Designing a minibinder against a bacterial nuclear transport factor 2 family protein

The target is a bacterial protein of the nuclear transport factor 2 family, with this sequence: MKQQGQEDNMSRSKPGTAGPLSANAEFDESKMRAFAKHFFDSAESDDKDNFLACFAPEAIIWINTGELELTPSQTAEVLMVQLSGAITDKKYEQRRVNVFPGGFVERHLLCGTRKTDGYRVEMPACLVIEVNDEGKITRIDNYEDSAKAAEFYE

Its binding site spans helices, strands and loops. The starting design is a 64-residue helical minibinder: MSEKRKFAREFVRKRYPNMPRREQRQLEIVLYIALGGNEKEEGETEEEFADRMLDLIKPYFIKD

Structure prediction before any mutation:
């Protein structure tokens, strides 16, 4: 008696079947998950070229702290120049990603060791990321623990 | 609020007294980040350092 492992009624939302809410024919869950990993790996390693290549030209990154709206270049300045100027051992820990057609949500701890005094900061964040049909980020809504975010720069 | 953060706030308010409060706060945050992500040069005062950091961030965050 085996119903699991087959494409049954729950799998009938194939390309070309029906409904405007059907799965996108190009949506590939594993591809979106790999993209999410690539994006944050690029940010973690200060790989500016790979990081910037993930964005559509007019993408906006909103950050709840100050309700900032940054371009990808401004975001790279903050995450790679300023943050890596303040800390060592920058790392995204405890990454949890949920993918769907049109984007993903990632939760993680952004961690680092402060250069001024060796204090370790661990900042929880939740990012809602919209990805267009060309596989490029068009918007990030970044929700972070603002008190922890400030600690990086003391 | 830390002393470093208060300094950034006061510095922005003094330099841009007519900037809307929301924009002042945003610039304060980015200046504070820059002050933490960079080092003062030898002999540089806190105000000179903040001016240099403001010049660093200005092309990205301030429109004339």
């Amino acid at each position: 008696m085996k119903q699991q492992g087959q494409e049954d009624n729950m799998s009938r939302s194939k390309p070309g079947t029906a409904g405007p809410l059907s799965a996108n024919a190009e949506f590939d869950e594993s591809k979106m998950r790999a993209f999410a990993k690539h994006f944050f790996d690029s940010a973690e390693s200060d790989d500016k070229d790979n990081f910037l290549a993930c964005f559509a030209p007019e993408a906006i990154i909103w950050i709840n702290t100050g309700e900032l709206e940054l371009t990808p270049s401004q975001t790279a300045e903050v995450l790679m120049v300023q943050l890596s100027g303040a800390i060592t051992d920058k790392k995204y820990e405890q990454r949890r990603v949920n993918v769907f057609p049109g984007g993903f949500v990632e939760r993680h701890l952004l961690c680092g060791t402060r250069k001024t005094d060796g204090y370790r900061v661990e900042m929880p964040a939740c990012l809602v990321i919209e990805v267009n049909d060309e596989g490029k980020i068009t918007r990030i809504d970044n929700y972070e623990d603002s008190a922890k975010a400030a600690e990086f720069y003391e | 609020m830390s002393e470093k953060r208060k300094f950034a706030r006061e510095f922005v308010r003094k330099r841009y007294p007519n900037m809307p409060r929301r924009e002042q706060r945003q610039l304060e945050i980015v200046l504070y980040i820059a002050l933490g992500g960079n080092e003062k040069e030898e002999g540089e005062t806190e105000e000179e350092f903040a001016d240099r950091m403001l010049d660093l961030i200005k092309p990205y965050f301030i429109k004339d």

On the target, the site runs from Thr65 and Gly66 in a loop, through the strand residues Glu67, Leu68 and Leu70, to a helical stretch bearing Gln74, Glu77, Val78, Gln82, Gly85 and Ala86. Ala150, Tyr153 and Glu154 at the C-terminus complete it.

All structures and binding effects here are computed, not measured in a laboratory. Each variant is compared with the reference, the best design so far, and its substitutions are kept only if it comes out ahead.

What happens with I29V, in the binder's second helix? The predicted effect is negative. Ile29 rests against target Thr65, and the valine, one carbon smaller, touches both Thr65 and Gly66. No contact is lost, so the contacts do not explain the setback.

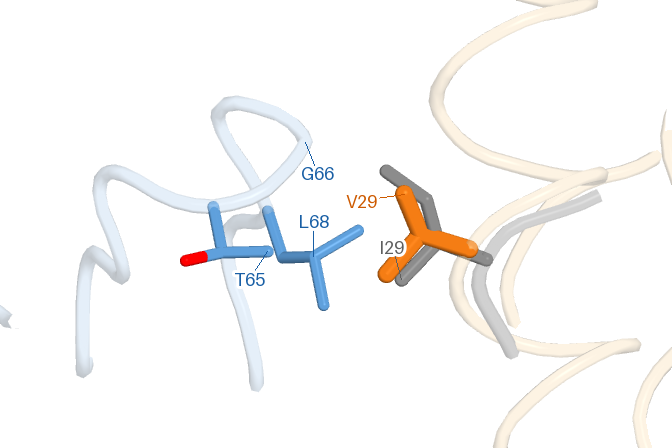
I29V beside target Thr65, Gly66 and Leu68, with the old side chain in gray, the new one in orange and target residues in blue. Throughout, dashed lines are the polar contacts of just the one model drawn; the text follows the consensus of the predictions, so the two can differ.

How do R5A, Y32L, G37A and Y60F fare together? The variant scores below the reference. Tyr32, in the binder's second helix, lies against target Ala150, Tyr153 and Glu154, with hydrogen bonds to Glu154 and the Ala150 backbone. Leucine has neither ring nor hydroxyl and keeps none of this. Binder Ser2 and Lys4 also lose their hydrogen bonds to the target's C-terminus, and Arg22 loses its salt bridge to target Glu67.

Binder position 5 stays out of steady contact, Ala37 settles against target Gln82 and Tyr153, and Phe60 shifts its packing from target Gln74 to Glu77. Losing Tyr32 is a plausible cause, though it is not tested alone.

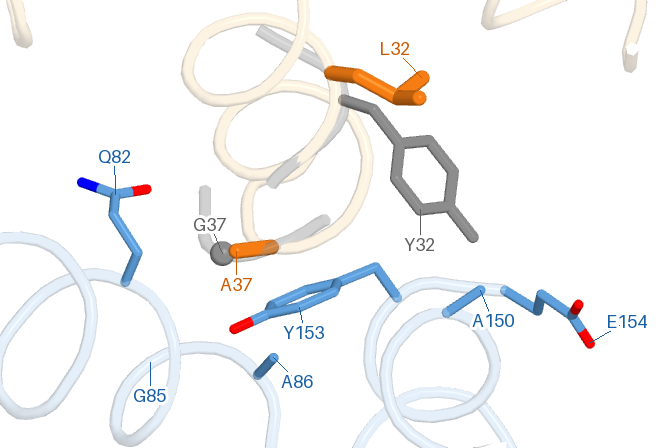
G37A and Y32L with target Gln82, Ala150, Tyr153 and Glu154.

What follows from Q26M, I33R, G37S and Y60N? This variant comes out far behind in the prediction, and the binder sits differently. In the reference, binder Gln26 hydrogen-bonds to the backbone of target Gly66 and Glu67, while Ile33 presses against target Gln82 and Tyr153. Now Met26 meets target Ser146, and Arg33 lies on target Val78 and pairs with Glu144. Ser37 touches target Gln74, formerly the partner of Tyr60, and Asn60 bonds to target Glu67. The new contacts apparently do not make up for the arrangement they replace.

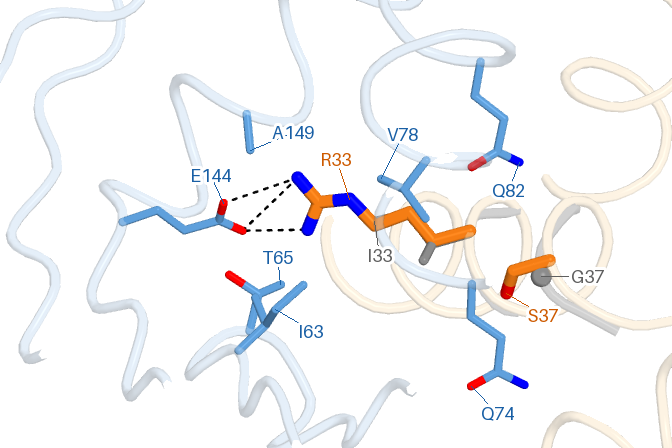
I33R and G37S near target Gln74, Val78, Gln82 and Glu144, with the old binder laid onto the new pose.

Does L56Y, in the binder's third helix, make a difference? It scores about level with the reference and is not kept. Leu56 only grazes target Gln82, whereas tyrosine lies against target Glu77 and hydrogen-bonds to it. One possible reading is that the bond merely repays the cost of taking water away from the glutamate.

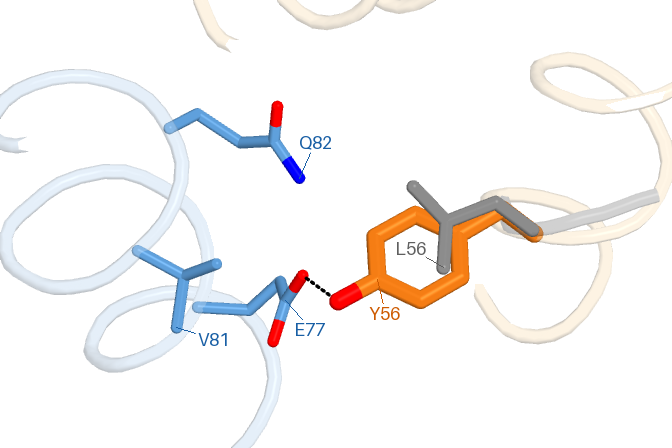
L56Y with target Glu77, Val81 and Gln82.

Where do S2R, R22E, V30N and G37A leave the design? It falls far below the reference, and the binder can no longer be placed reliably, so only the old contacts offer clues. Ser2 had a hydrogen bond to target Glu154, Arg22 a salt bridge to target Glu67, and Val30 a nonpolar contact with target Leu68. Facing an acid with another acid, or a leucine with a polar amide, could be costly. The methyl group added at binder position 37 cannot be judged separately.

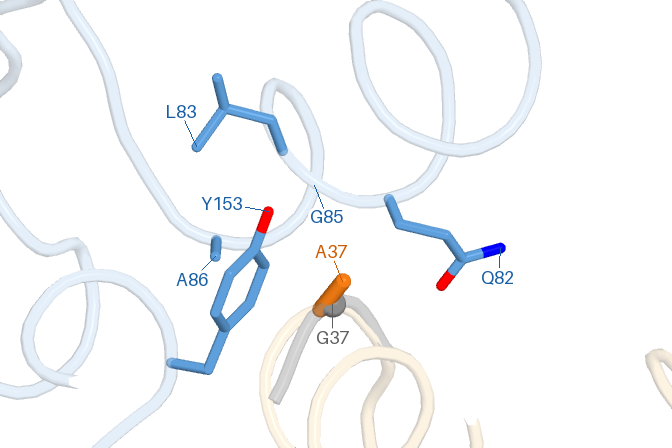
G37A near target Gln82, Gly85, Ala86 and Tyr153, with the variant laid onto the reference pose.

What is the effect of S2R, I29M, I33Y and F61R? The predicted effect is strongly negative, with no trustworthy model of the complex. Besides changing Ser2, the variant replaces hydrophobic binder side chains: Ile29 against target Thr65, Ile33 against target Gln82 and Tyr153, and Phe61 against target Leu70 and Gln74. Tyrosine may fit poorly at position 33, and a charged arginine seems an unsuitable neighbour for Leu70.

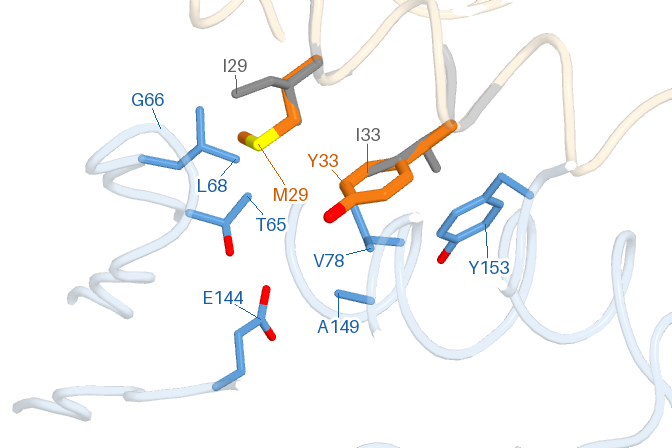
I33Y and I29M near target Thr65, Leu68, Val78 and Tyr153, superimposed on the reference pose.

How does F61H, in the binder's third helix, do alone? It comes out far behind, and the binder's position becomes uncertain. Histidine keeps a flat ring but is smaller and more polar than phenylalanine. The patch formed by target Leu70 and Gln74 therefore seems to prefer a nonpolar partner.

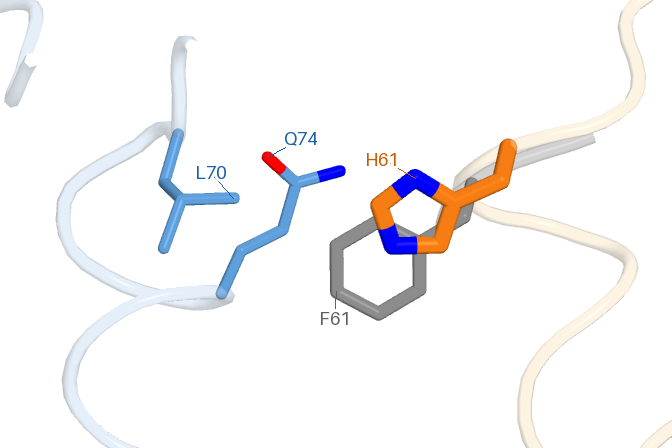
F61H beside target Leu70 and Gln74, with the variant laid onto the reference pose.

What about I29V, I33Q, A34R and Y60A? The variant scores far below the reference and finds no dependable placement. I29V is already unfavourable alone. In addition, binder position 33 turns polar, a long charged chain replaces Ala34 near target Gln82, and position 60 loses the ring that lay on target Gln74. Any of these could contribute.

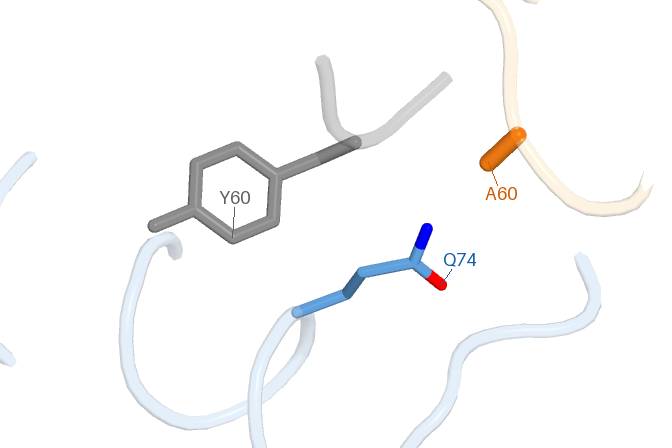
Y60A beside target Gln74, superimposed on the reference pose.

How does the prediction respond to K4L, I29Y, Y32F and I33N? The effect is strongly negative, and the binding geometry is unresolved. Leucine cannot offer the amino group of Lys4, a first-helix residue that bonded to the backbone of target Tyr153. Phenylalanine lacks the hydroxyl of binder Tyr32, so the hold on the target's C-terminus may suffer twice. Extra bulk near target Thr65 and a polar residue at binder position 33 are also suspects.

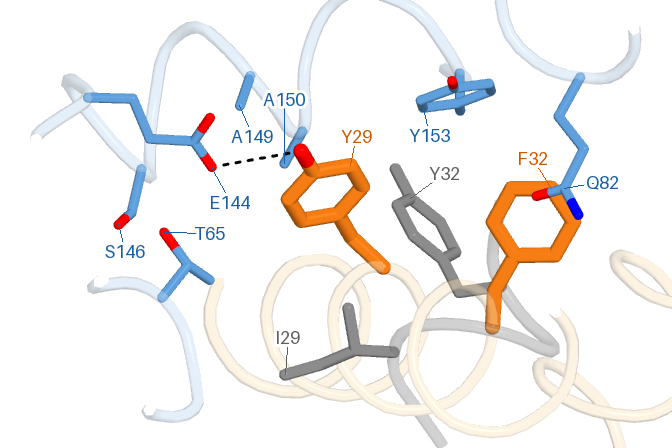
I29Y and Y32F with target Thr65, Ala149, Ala150 and Tyr153.

What does Q26S do in the binder's second helix? It puts the design far behind in the prediction. Gln26 bonds to the backbone of both target Gly66 and Glu67 while lying along Leu68. Serine keeps only the bond to Gly66. Polarity alone appears insufficient here, and glutamine's length and amide probably let it span the start of the target's strand.

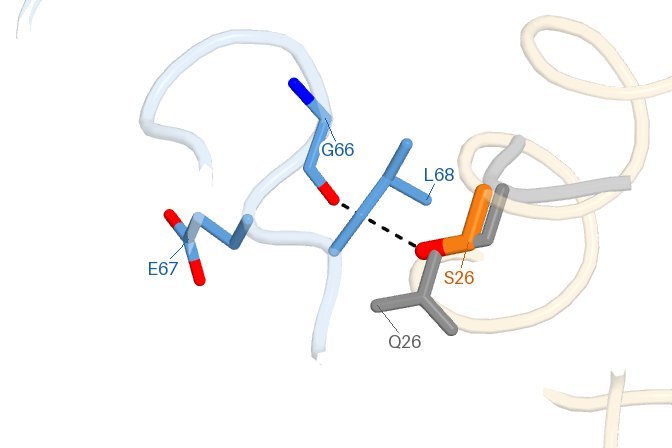
Q26S with target Gly66, Glu67 and Leu68.

How do K4Y, R22S, L56F and Y60I compare with the reference? They score far below it, with no convincing placement on the target. The binder gives up the lysine that bonded to target Tyr153, the arginine that paired with target Glu67, and the ring that rested on target Gln74. Since a similar aromatic residue is tolerated at binder position 56, these losses seem likelier causes than L56F.

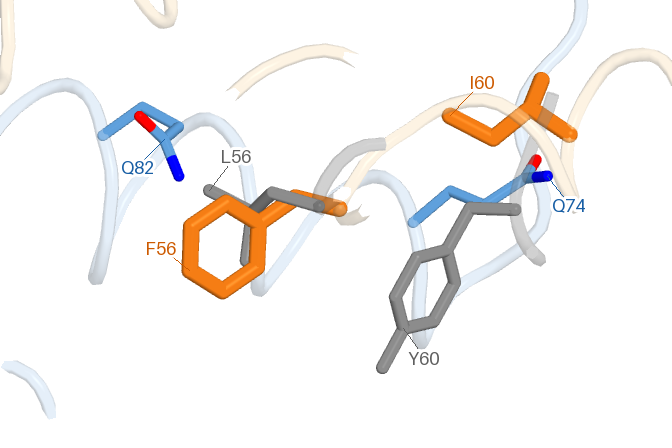
Y60I and L56F near target Gln74 and Gln82, with the variant laid onto the reference pose.

What comes of R22Q, V30I, L56K and F61M? The predicted effect is positive, and all four substitutions enter the new reference. Gln22 trades the salt bridge with target Glu67 for a hydrogen bond to the Gly66 backbone. Ile30 keeps the contact with target Leu68 using a slightly larger nonpolar group, and Lys56 forms a salt bridge with target Glu77. Met61 makes no stable contact where phenylalanine met target Leu70 and Gln74, although unlike histidine it remains nonpolar. The new charge pair and fuller packing may both help, but neither is isolated.

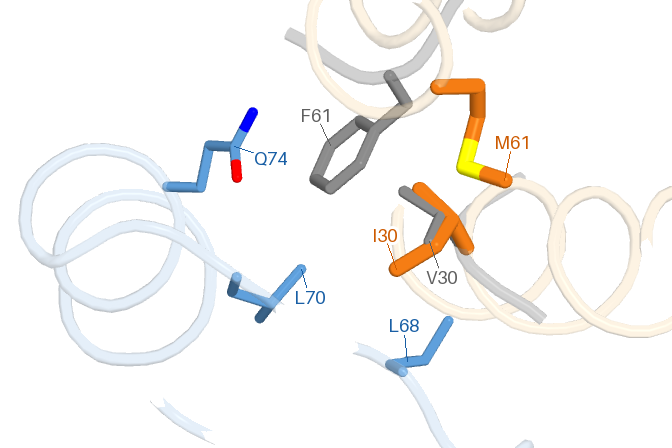
F61M and V30I with target Leu68, Leu70 and Gln74.

On this new reference, what does I33H do? It comes out far behind, leaving no reliable model of the bound state. A polar ring replaces the branched hydrocarbon that joined the binder's second helix to target Gln82 and Tyr153. This suggests a need for aliphatic packing, consistent with the poor showing of the variants carrying arginine, tyrosine, glutamine or asparagine here.

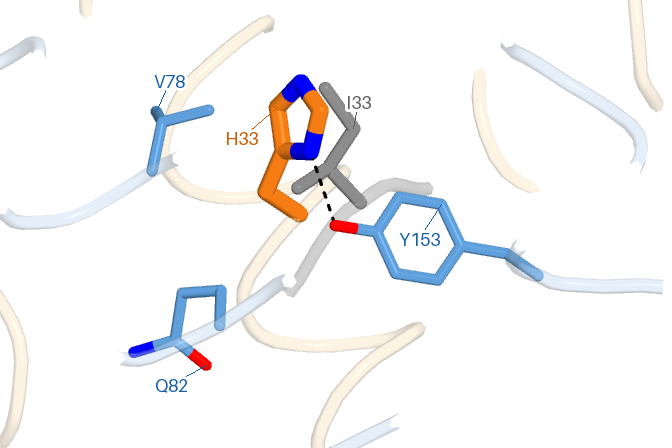
I33H with target Val78, Gln82 and Tyr153.

How does a variant with K4R, Q26E, I29F and K56L fare? Its predicted effect is strongly negative, and where it sits is unclear. Glutamate matches the length of binder Gln26, but its charged side chain cannot donate hydrogen bonds and may be repelled by target Glu67. K56L removes the salt bridge to target Glu77, while the other substitutions enlarge the side chains facing target Tyr153 and Thr65. Their separate shares are unknown.

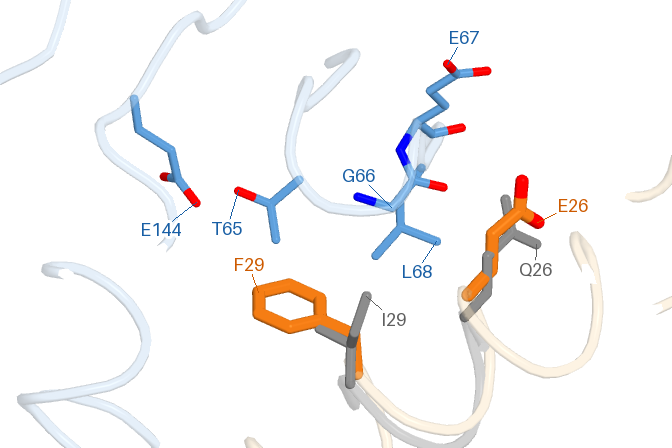
Q26E and I29F with target Thr65, Gly66, Glu67 and Leu68.

What results from I29A, I33D, K56E and Y60F? The variant scores far below the reference and cannot be positioned with confidence. Alanine offers less surface to target Thr65, aspartate puts a charge where binder Ile33 packed, and Glu56 would face the like charge of target Glu77. Binder Tyr60, which lies on target Gln74 and Glu77, loses its hydroxyl. Added acids plausibly suit this glutamate-rich site poorly.

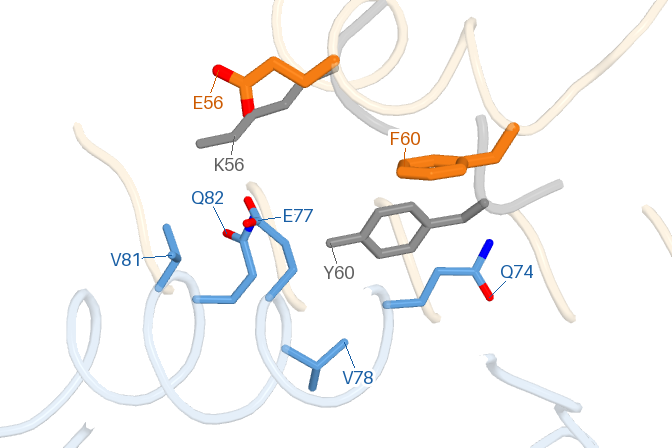
Y60F and K56E near target Gln74, Glu77 and Gln82, superimposed on the reference pose.

Where do S2K, Q22H, N38Q and K56A land? They come out behind in the prediction. Gln38, in a binder loop, keeps asparagine's hydrogen bond to target Gln82 and adds packing there. However, binder positions 2, 22 and 56 lose their links to target Glu154, Gly66 and Glu77 respectively, and Tyr32 also lets go of Glu154. These scattered losses seem to outweigh the local gain.

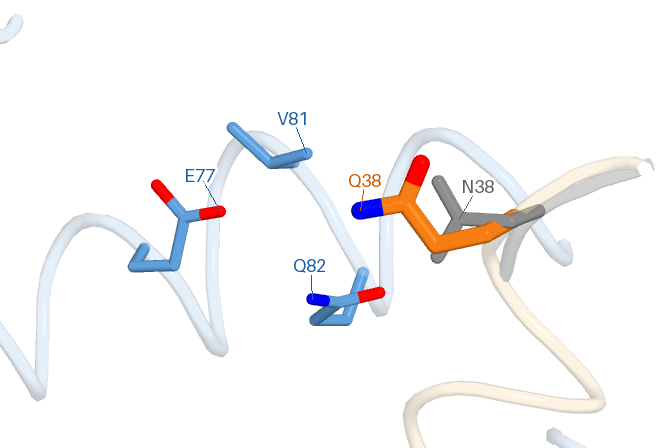
N38Q with target Glu77, Val81 and Gln82.

What happens with A34F, in the binder's second helix? It scores above the reference and is kept. Alanine only brushes target Gln82, whereas phenylalanine lies against both Glu77 and Gln82, probably using the carbon portions of these polar residues. Binder Met61 gains contact with target Gln74, while Lys56 loses its salt bridge to target Glu77. The added packing appears to be worth more than that charge pair.

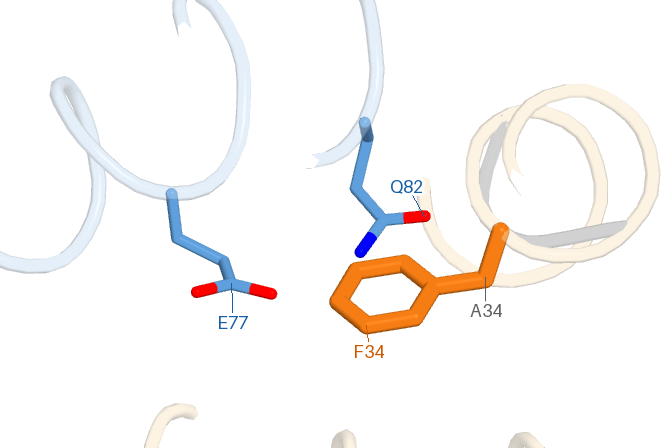
A34F with target Glu77 and Gln82.

The best design overall carries R22Q, V30I, A34F, L56K and F61M. It comes out ahead of the starting design in the prediction, and its interface is modelled with confidence. Its sequence is: MSEKRKFAREFVRKRYPNMPRQEQRQLEIILYIFLGGNEKEEGETEEEFADRMLDKIKPYMIKD

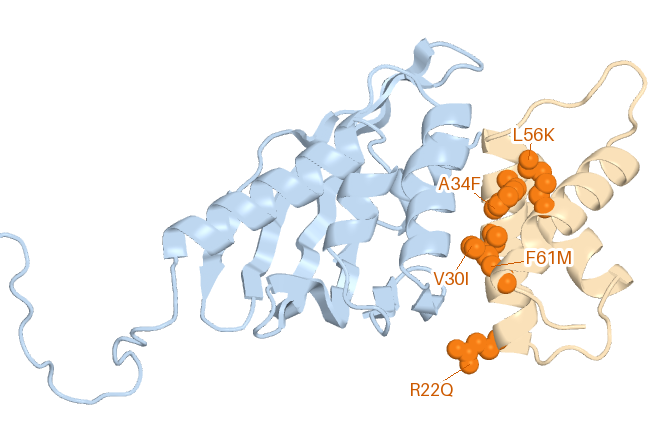
The final complex, with the target in pale blue, the binder in pale orange and the side chains that differ from the start as orange spheres.

The predictions favor a binder whose second helix carries most of the interface. Single substitutions support glutamine at position 26, reaching the backbone of target Gly66 and Glu67, and isoleucine at 29, against target Thr65. They also support isoleucine at 33, which ends up among target Val78, Gln82 and Tyr153, and phenylalanine at 34, over target Glu77 and Gln82. Combined substitutions point less firmly to a branched nonpolar residue at 30 for target Leu68, and to tyrosine at 32 for packing and hydrogen bonding at the target's C-terminus.

Around this helix, the favored design keeps hydrogen bonds from binder Ser2, Lys4 and Asn38 to target Glu154, Tyr153 and Gln82 respectively. In the third helix, Tyr60 engages target Gln74 and Glu77, and a nonpolar residue at 61 covers target Leu70. Salt bridges from binder positions 22 and 56 appear dispensable, since the best design has neither. The predictions argue against shortening the side chains at 26 or 29, placing polar or charged groups at 33 or 61 and, more tentatively, setting acids opposite the target's glutamates.